# Mutations in a minibinder against a Tn7 transposase TnsA N-terminal domain-containing protein

The target is a Tn7 transposase TnsA N-terminal domain-containing protein from Rhodobacterales.

Target sequence: MKPSRASSRGFLPLTLPKDGKLRTIFYESILEKRFLMLMAVSGDLFDIWEQPTEIRYRKPNGRIGHHIFDFLITLMSGERIAVAIKPLERVWQRNFERELECIASHMPKTFADSLMLITDRDLDVQAANAAGRDLMMRNRSLMGAAA

Starting binder sequence: MIIIMPSKDGKALIMAYVEQKPGGKVKVEIYRIKDDKKTLEKIDEFYFKGDLLSLTINVLKKQRKV

Here is the predicted structure of the unmutated complex.
């Protein structure tokens, strides 16, 4: 199961501390889903938006690059983090660490306070599955109270 | 995991490498990216016990003081 080829597109209904409202947060891969589930149960997440505004930057080769992060999260502390999620193999193939350094140097201060690169090595599958079950139970509790 | 943020004075980038280790430990290495953008200067290294994502937030808070 290690060659995860295909994106696993979908959505996750989350109630976020920012406004307490049920929001539909879209993901485009199993890694993104795992990240969302882990952050949602952590207690640290205040708000999240998928695919924030594109960032233009000068690549190491001097050409102009464009990057869209997978999420922009706001923590309970107020810290805003632009999050890129990629399989480790892809990070290697693209030398993405170097690219991310370049992106960081061109990122407007108003966009985010920091950048984060998350790989499959950072997203424990068992912990993510447990978080997913926890979120299902939370959502069923809300639906059950209404039914 | 990699976290990148500007230094407090805005003159440099701070780069944190965060790795989950056996036994519930998280290793953190902190680098300063020099102005030439080609060299990394290691400025700190420490370990935490706990979950990787939760500890990431503590790393961000600590580095905001740099």
């Amino acid at each position: 199961m290690k060659p995860s080829r295909a994106s696993s597109r979908g959505f996750l209904p989350l109630t976020l501390p920012k406004d307490g409202k049920l929001r539909t947060i879209f993901y485009e891969s199993i890694l993104e889903k795992r990240f969302l589930m882990l952050m949602a149960v952590s207690g640290d997440l205040f708000d999240i938006w998928e695919q924030p505004t594109e960032i233009r930057y000068r690549k190491p080769n001097g050409r102009i690059g464009h990057h869209i992060f997978d999420f922009l999260i706001t923590l309970m502390s107020g810290e805003r983090i632009a999050v890129a999620i990629k399989p480790l193999e892809r990070v290697w193939q693209r030398n993405f660490e170097r690219e991310l350094e370049c992106i960081a140097s061109h990122m407007p201060k108003t966009f985010a306070d920091s950048l984060m690169l998350i790989t499959d090595r950072d997203l424990d599958v068992q912990a993510a599955n447990a978080a997913g079950r926890d979120l299902m139970m939370r959502n069923r509790s809300l639906m059950g109270a209404a039914a | 995991m990699i976290i990148i943020m500007p230094s407090k004075d805005g003159k440099a980038l701070i780069m944190a490498y965060v790795e989950q280790k056996p036994g519930g430990k998280v290793k953190v290495e902190i680098y300063r990216i020099k102005d030439d953008k080609k060299t990394l200067e290691k400025i700190d290294e420490f370990y935490f016990k706990g979950d990787l994502l939760s500890l990431t937030i503590n790393v961000l808070k600590k580095q905001r003081k740099v």

All structures and binding outcomes described here are predictions from modeling, not measurements.

## Round 1: isoleucine 4 to asparagine

In the computational screen, mutating isoleucine 4 to asparagine is predicted to weaken binding. Ile4, on the binder's first strand, rests against target Leu100, Glu101 and Ala104, and its backbone hydrogen-bonds to that of target Leu115. Asn4 keeps the backbone bond but packs only against Leu100. A shorter, polar side chain probably covers this largely nonpolar patch poorly. The starting design remains the current lead.

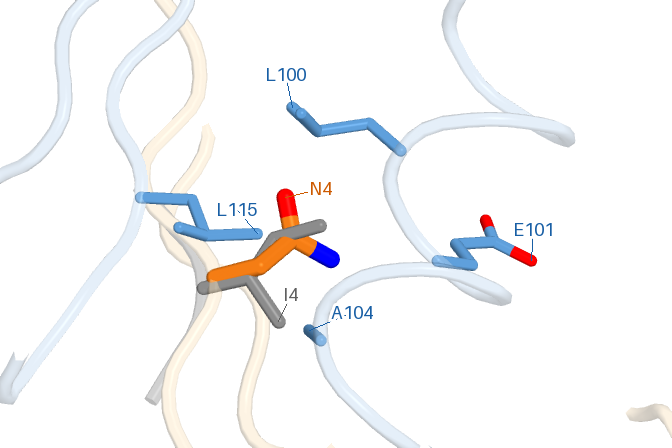
Isoleucine 4 (old side chain, gray) to asparagine (new side chain, orange), with target Leu100, Glu101, Ala104 and Leu115 in blue. Only one of the repeated predictions is pictured each time, with dashes for its possible hydrogen bonds; the text counts only contacts that most of the models share.

## Round 2: lysine 61 to glutamate

With lysine 61 changed to glutamate, the binder is expected to hold the target about as strongly as the current lead does. Lys61, on the binder's helix, only grazes target Ser77, and Glu61 has no consistent partner. The position seems too peripheral for a charge reversal to matter, and the mutation is not kept.

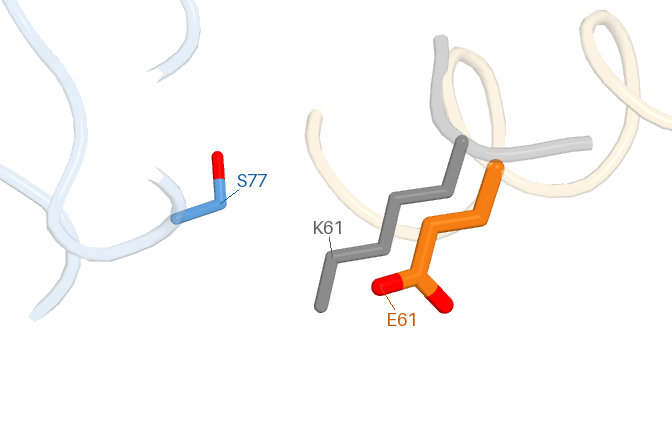
Lysine 61 to glutamate, with target Ser77.

## Round 3: alanine 12 to serine

The alanine 12 to serine mutation leaves predicted affinity essentially intact. This binder loop position does not engage the target with either side chain, so the added hydroxyl has no partner across the interface. Elsewhere, binder Leu53 trades target Leu38 for Asp44 without evident consequence. Ala12 stays.

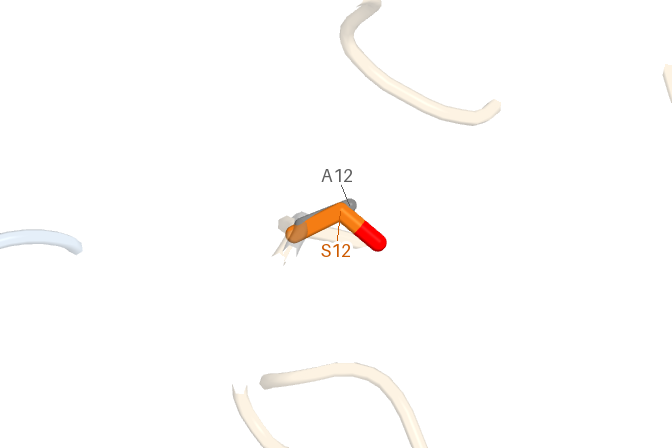
Alanine 12 to serine, with no target residue near enough to be drawn.

## Round 4: tyrosine 17 to aspartate

One would expect the tyrosine 17 to aspartate variant to bind about as tightly as the current lead. Tyr17, on the binder's second strand, hydrogen-bonds to target Glu97, whereas the short, negative Asp17 makes no lasting contact. Binder Met5 and Met15 also lose their hold on target Ser114 and Glu101, respectively.

Meanwhile, binder Met1 gains packing against target Asp122, binder Leu52 moves from that aspartate to target Met39, and binder Leu53 reaches target Asp44. Either these shifts offset the losses or the hydrogen bond contributes little. The mutation is not carried forward.

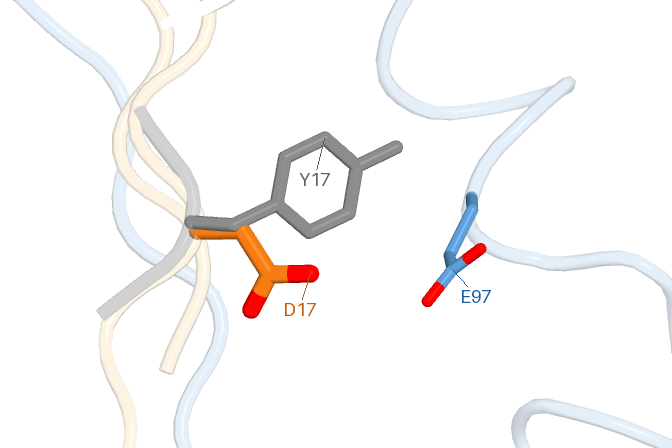
Tyrosine 17 to aspartate, with target Glu97.

## Round 5: leucine 13 to arginine

If leucine 13 becomes arginine, the modeled complex is about as stable as before. Leu13, on the binder's second strand, lies against target Ala104 and Ser105. Arg13 retains only Ser105, and binder Met5 parts from target Ser114. The site may be exposed enough for the charged tip to remain in water. The current lead keeps Leu13.

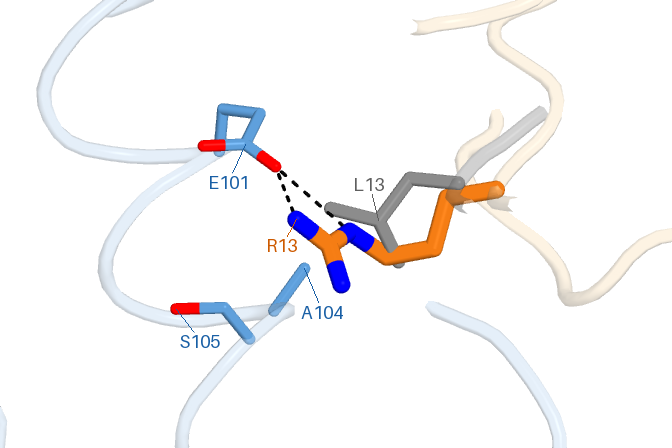
Leucine 13 to arginine, with target Glu101, Ala104 and Ser105.

## Round 6: asparagine 58 to serine

The screen predicts no appreciable change in binding for asparagine 58 to serine. Neither residue at this binder helix position holds a contact with the target, which probably explains the tolerance. Binder Met1 gains packing against target Asp122, while binder Leu52 shifts from target Asp122 to Ile118 and binder Leu53 from target Leu38 to Asp44. The current lead is unchanged.

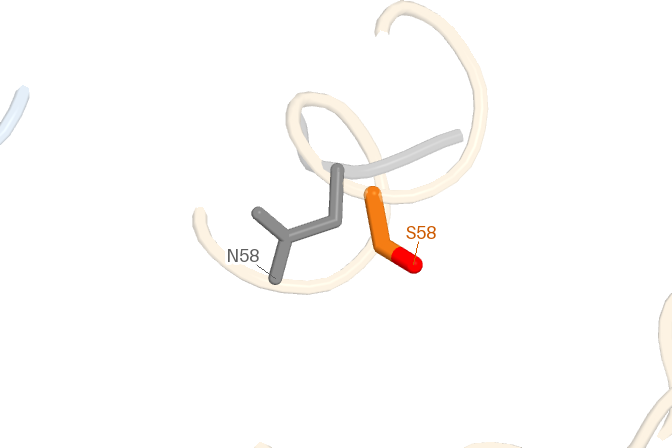
Asparagine 58 to serine, with no target residue close enough to show.

## Round 7: threonine 56 to methionine

A binder edited from threonine 56 to methionine is predicted to bind about as strongly as the current lead. Thr56, on the binder's helix, meets target Met116. The longer Met56 also reaches target Met39, and binder Arg64 gains a hydrogen bond to the backbone of target Asp113. There appears to be room for a larger side chain, but the contacts do not explain why these additions bring no benefit. Thr56 is retained.

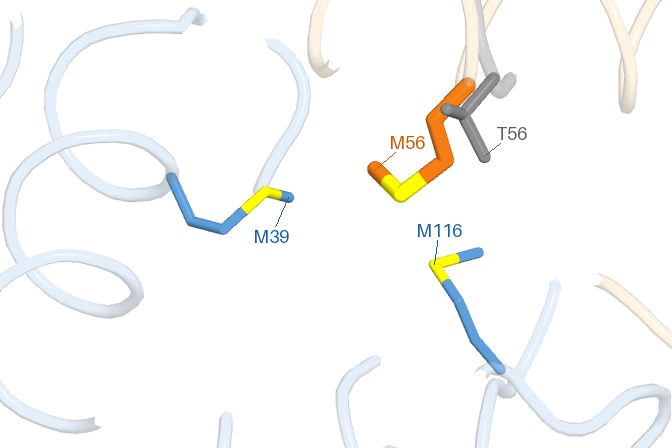
Threonine 56 to methionine, with target Met39 and Met116.

## Round 8: isoleucine 4 to arginine

The isoleucine 4 to arginine mutation compromises predicted affinity. Binder Arg4 keeps the backbone hydrogen bond, packs against target Glu101, Ala104 and Leu115, and forms a salt bridge with Glu101, but it gives up target Leu100. Binder Met5, Leu13 and Met15 also disengage from target Ser114, Ala104 and Glu101, respectively. The salt bridge apparently cannot repay the cost of placing a bulky, charged group in a nonpolar site. The mutation is discarded.

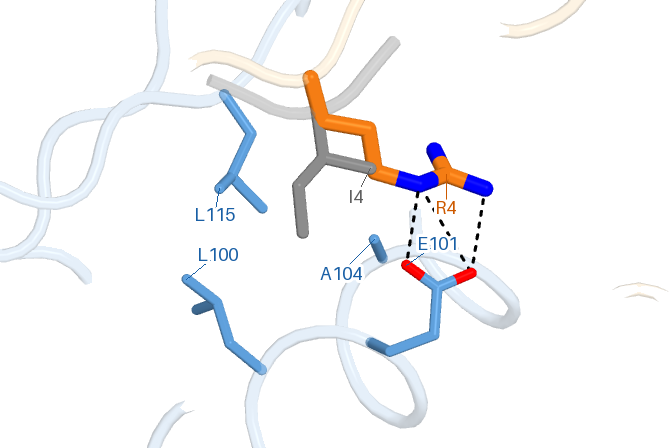
Isoleucine 4 to arginine, with target Leu100, Glu101, Ala104 and Leu115.

## Round 9: isoleucine 4 to methionine

The isoleucine 4 to methionine variant would be expected to bind roughly as tightly as the current lead. Binder Met4 preserves all of the isoleucine's contacts and adds packing against target Leu115, while binder Leu53 exchanges target Leu38 for Asp44. Set beside asparagine and arginine, this suggests that nonpolar character matters more here than exact shape. Ile4 stays.

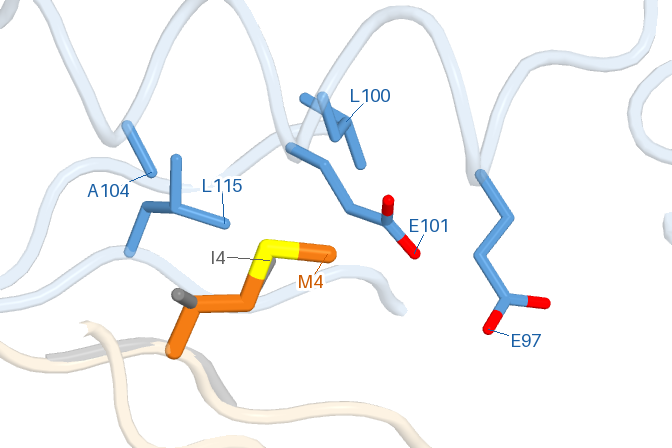
Isoleucine 4 to methionine, with target Glu97, Leu100, Glu101, Ala104 and Leu115.

## Round 10: proline 6 to histidine

With proline 6 mutated to histidine, the complex is computed to be about as stable as before. Pro6, on the binder's first strand, brushes target Asp113, and His6 is in similarly faint contact with target Ala104. Binder Met1 adds packing against target Asp122. Neither ring seems to contribute much to the interface, and Pro6 is kept.

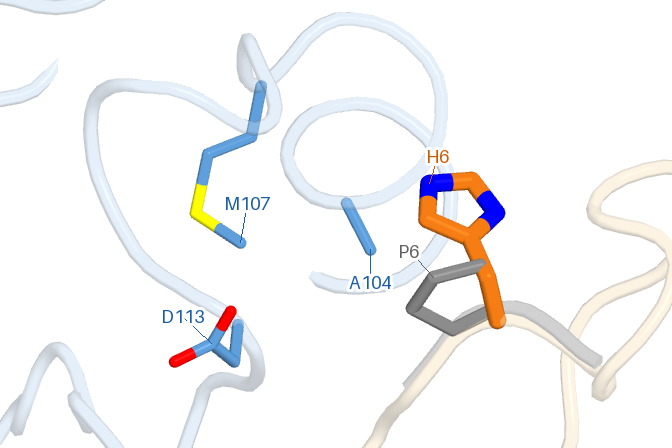
Proline 6 to histidine, with target Ala104, Met107 and Asp113.

## Round 11: isoleucine 4 to glutamine

In the screen, isoleucine 4 to glutamine is predicted to weaken binding severely. Binder Ile4 sits against target Leu100, Glu101 and Ala104, but the Gln4 variant cannot be placed reliably on the target, so its contacts are unknown. Glutamine is close in size to the tolerated methionine, which points to its polar amide as the likely problem. Why it fares so much worse than asparagine or arginine is unclear. The current lead stands.

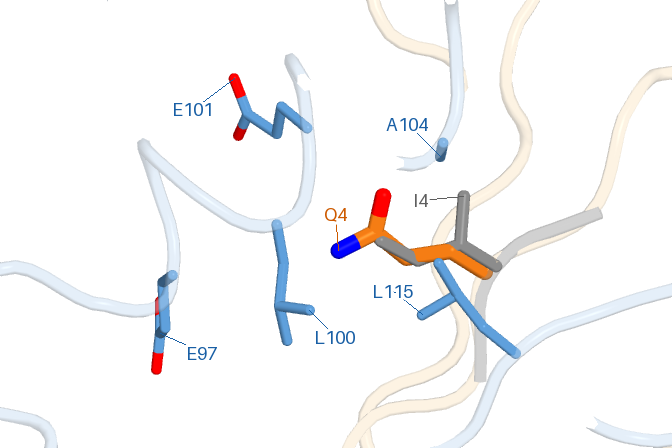
Isoleucine 4 to glutamine, with target Glu97, Leu100, Glu101, Ala104 and Leu115.

## Round 12: tyrosine 17 to lysine

With tyrosine 17 changed to lysine, the binder is expected to bind more strongly. The hydrogen bond from binder Tyr17 to target Glu97 gives way to a salt bridge, although binder Met5 loses contact with target Ser114. A flexible, positive side chain plausibly suits this carboxylate better than a neutral hydroxyl does. Aspartate here brought no gain, so the benefit probably comes from the charge pair rather than from removing the ring. This variant becomes the current lead.

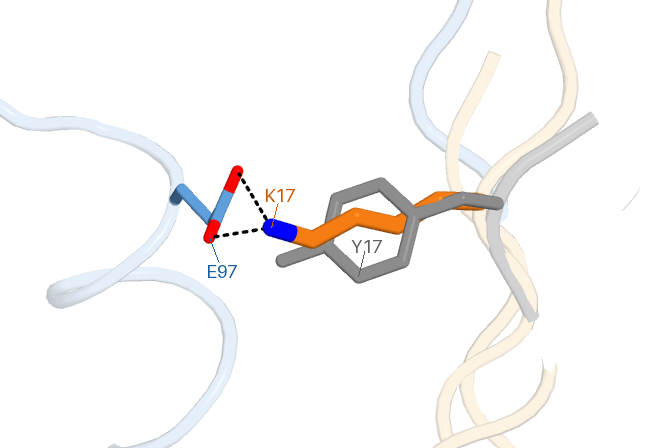
Tyrosine 17 to lysine, with target Glu97.

## Round 13: lysine 38 to aspartate

The lysine 38 to aspartate mutation has little effect on computed affinity. In the current lead, Lys38 on the fourth strand lies along target Arg98, which the shorter Asp38 scarcely reaches. The charges are now complementary, but no salt bridge forms, perhaps because of the distance. The mutation is not adopted.

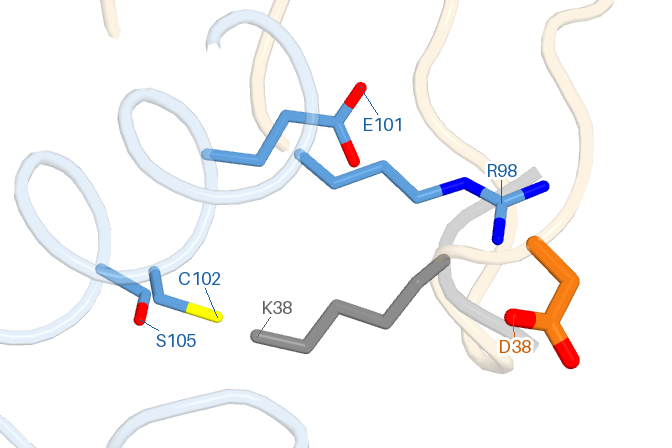
Lysine 38 to aspartate, with target Arg98, Glu101, Cys102 and Ser105.

## Round 14: leucine 60 to arginine

One would expect the leucine 60 to arginine variant to bind more weakly than the current lead. Leu60, on the binder's helix, leans on target Glu79. Arg60 keeps that contact and forms a salt bridge there, but binder Arg64 loses its own bridge to the same glutamate. Binder Ile57 also leaves target Asp44, while binder Thr56 gains target Ile81. The new arginine appears to displace an existing charge pair and may crowd positive charge on this face of the helix. Leu60 is retained.

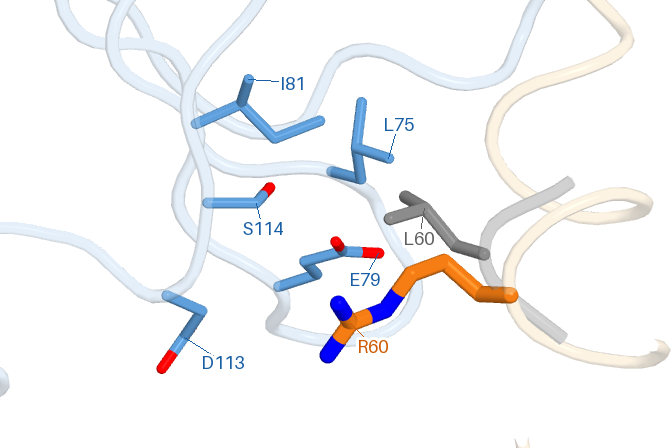
Leucine 60 to arginine, with target Leu75, Glu79, Ile81, Asp113 and Ser114.

## Round 15: glutamine 63 to methionine

If glutamine 63 becomes methionine, the complex is predicted to be more stable. Neither side chain at this binder helix position contacts the target consistently. Elsewhere, binder Met5 regains target Ser114, and binder Leu52 and Leu53 pick up target Met39 and Leu45, respectively. The effect is presumably indirect, perhaps through better seating of the helix, but the contacts do not establish how. The mutation joins Lys17 in the current lead.

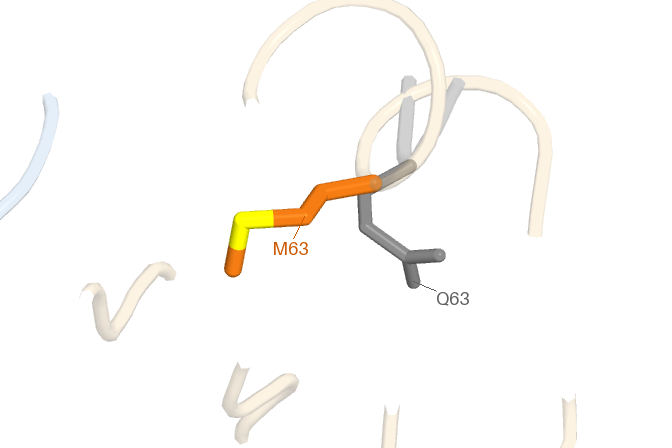
Glutamine 63 to methionine, with no target residue near enough to appear.

## Round 16: methionine 1 to asparagine

The screen predicts weaker binding for methionine 1 to asparagine. Met1, at the start of the binder's first strand, covers target Met116 and Ile118, and its backbone hydrogen-bonds to target Asp122. Asn1 keeps that bond but packs only against Asp122. Binder Ile4 also loses target Leu100, while binder Pro6 and Leu13 gain target Met107 and Glu101, respectively. Lost hydrophobic packing is the likely cause, and Met1 stays.

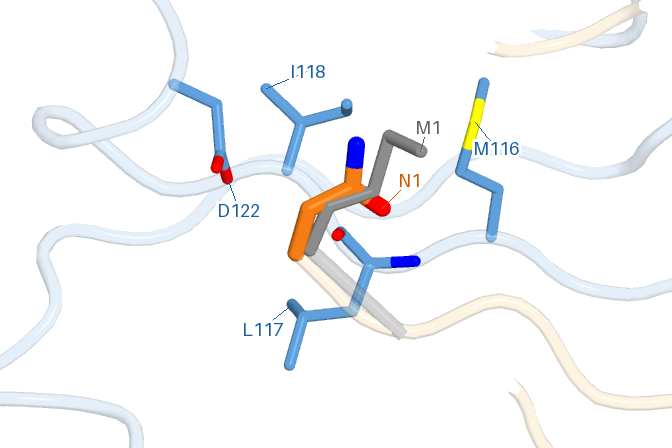
Methionine 1 to asparagine, with target Met116, Leu117, Ile118 and Asp122.

## Final design: tyrosine 17 to lysine with glutamine 63 to methionine

The best design carries these two mutations. It is predicted to bind far better than the starting design, and its interface is modeled with confidence.

Final binder sequence: MIIIMPSKDGKALIMAKVEQKPGGKVKVEIYRIKDDKKTLEKIDEFYFKGDLLSLTINVLKKMRKV

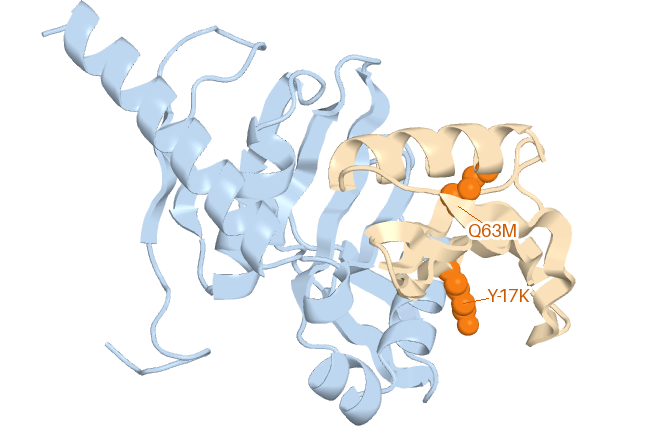
The final complex, with the target in pale blue, the binder in pale orange, and the side chains of binder Lys17 and Met63 as orange spheres.

## What the predictions favor against this target

The predictions favor a binder whose first strand pairs with a target strand, with binder Ile2 and Ile4 bonded through the backbone to target Leu117 and Leu115. Position 4 needs a nonpolar side chain, isoleucine or methionine, against target Leu100 and Ala104. Position 1 favors methionine over asparagine for covering target Met116 and Ile118. On the second strand, lysine at position 17 is the best partner tried for target Glu97.

The binder's helix supplies the other main contact surface. Its Leu52 and Leu53 cover the region around target Phe35, Leu38, Met39 and Leu45, its Leu60 lies against target Glu79 and Ile81, and its Arg64 pairs with Glu79. Methionine at binder position 63 appears to help indirectly. The substitutions tried at binder positions 6, 12, 13, 38, 56, 58 and 61 make little difference.

The models argue against polar or charged residues at binder position 4, asparagine at position 1 and arginine at position 60. A new salt bridge is favored where it replaces a polar contact, as at position 17, and disfavored where it disturbs nonpolar packing or takes the partner of an existing bridge.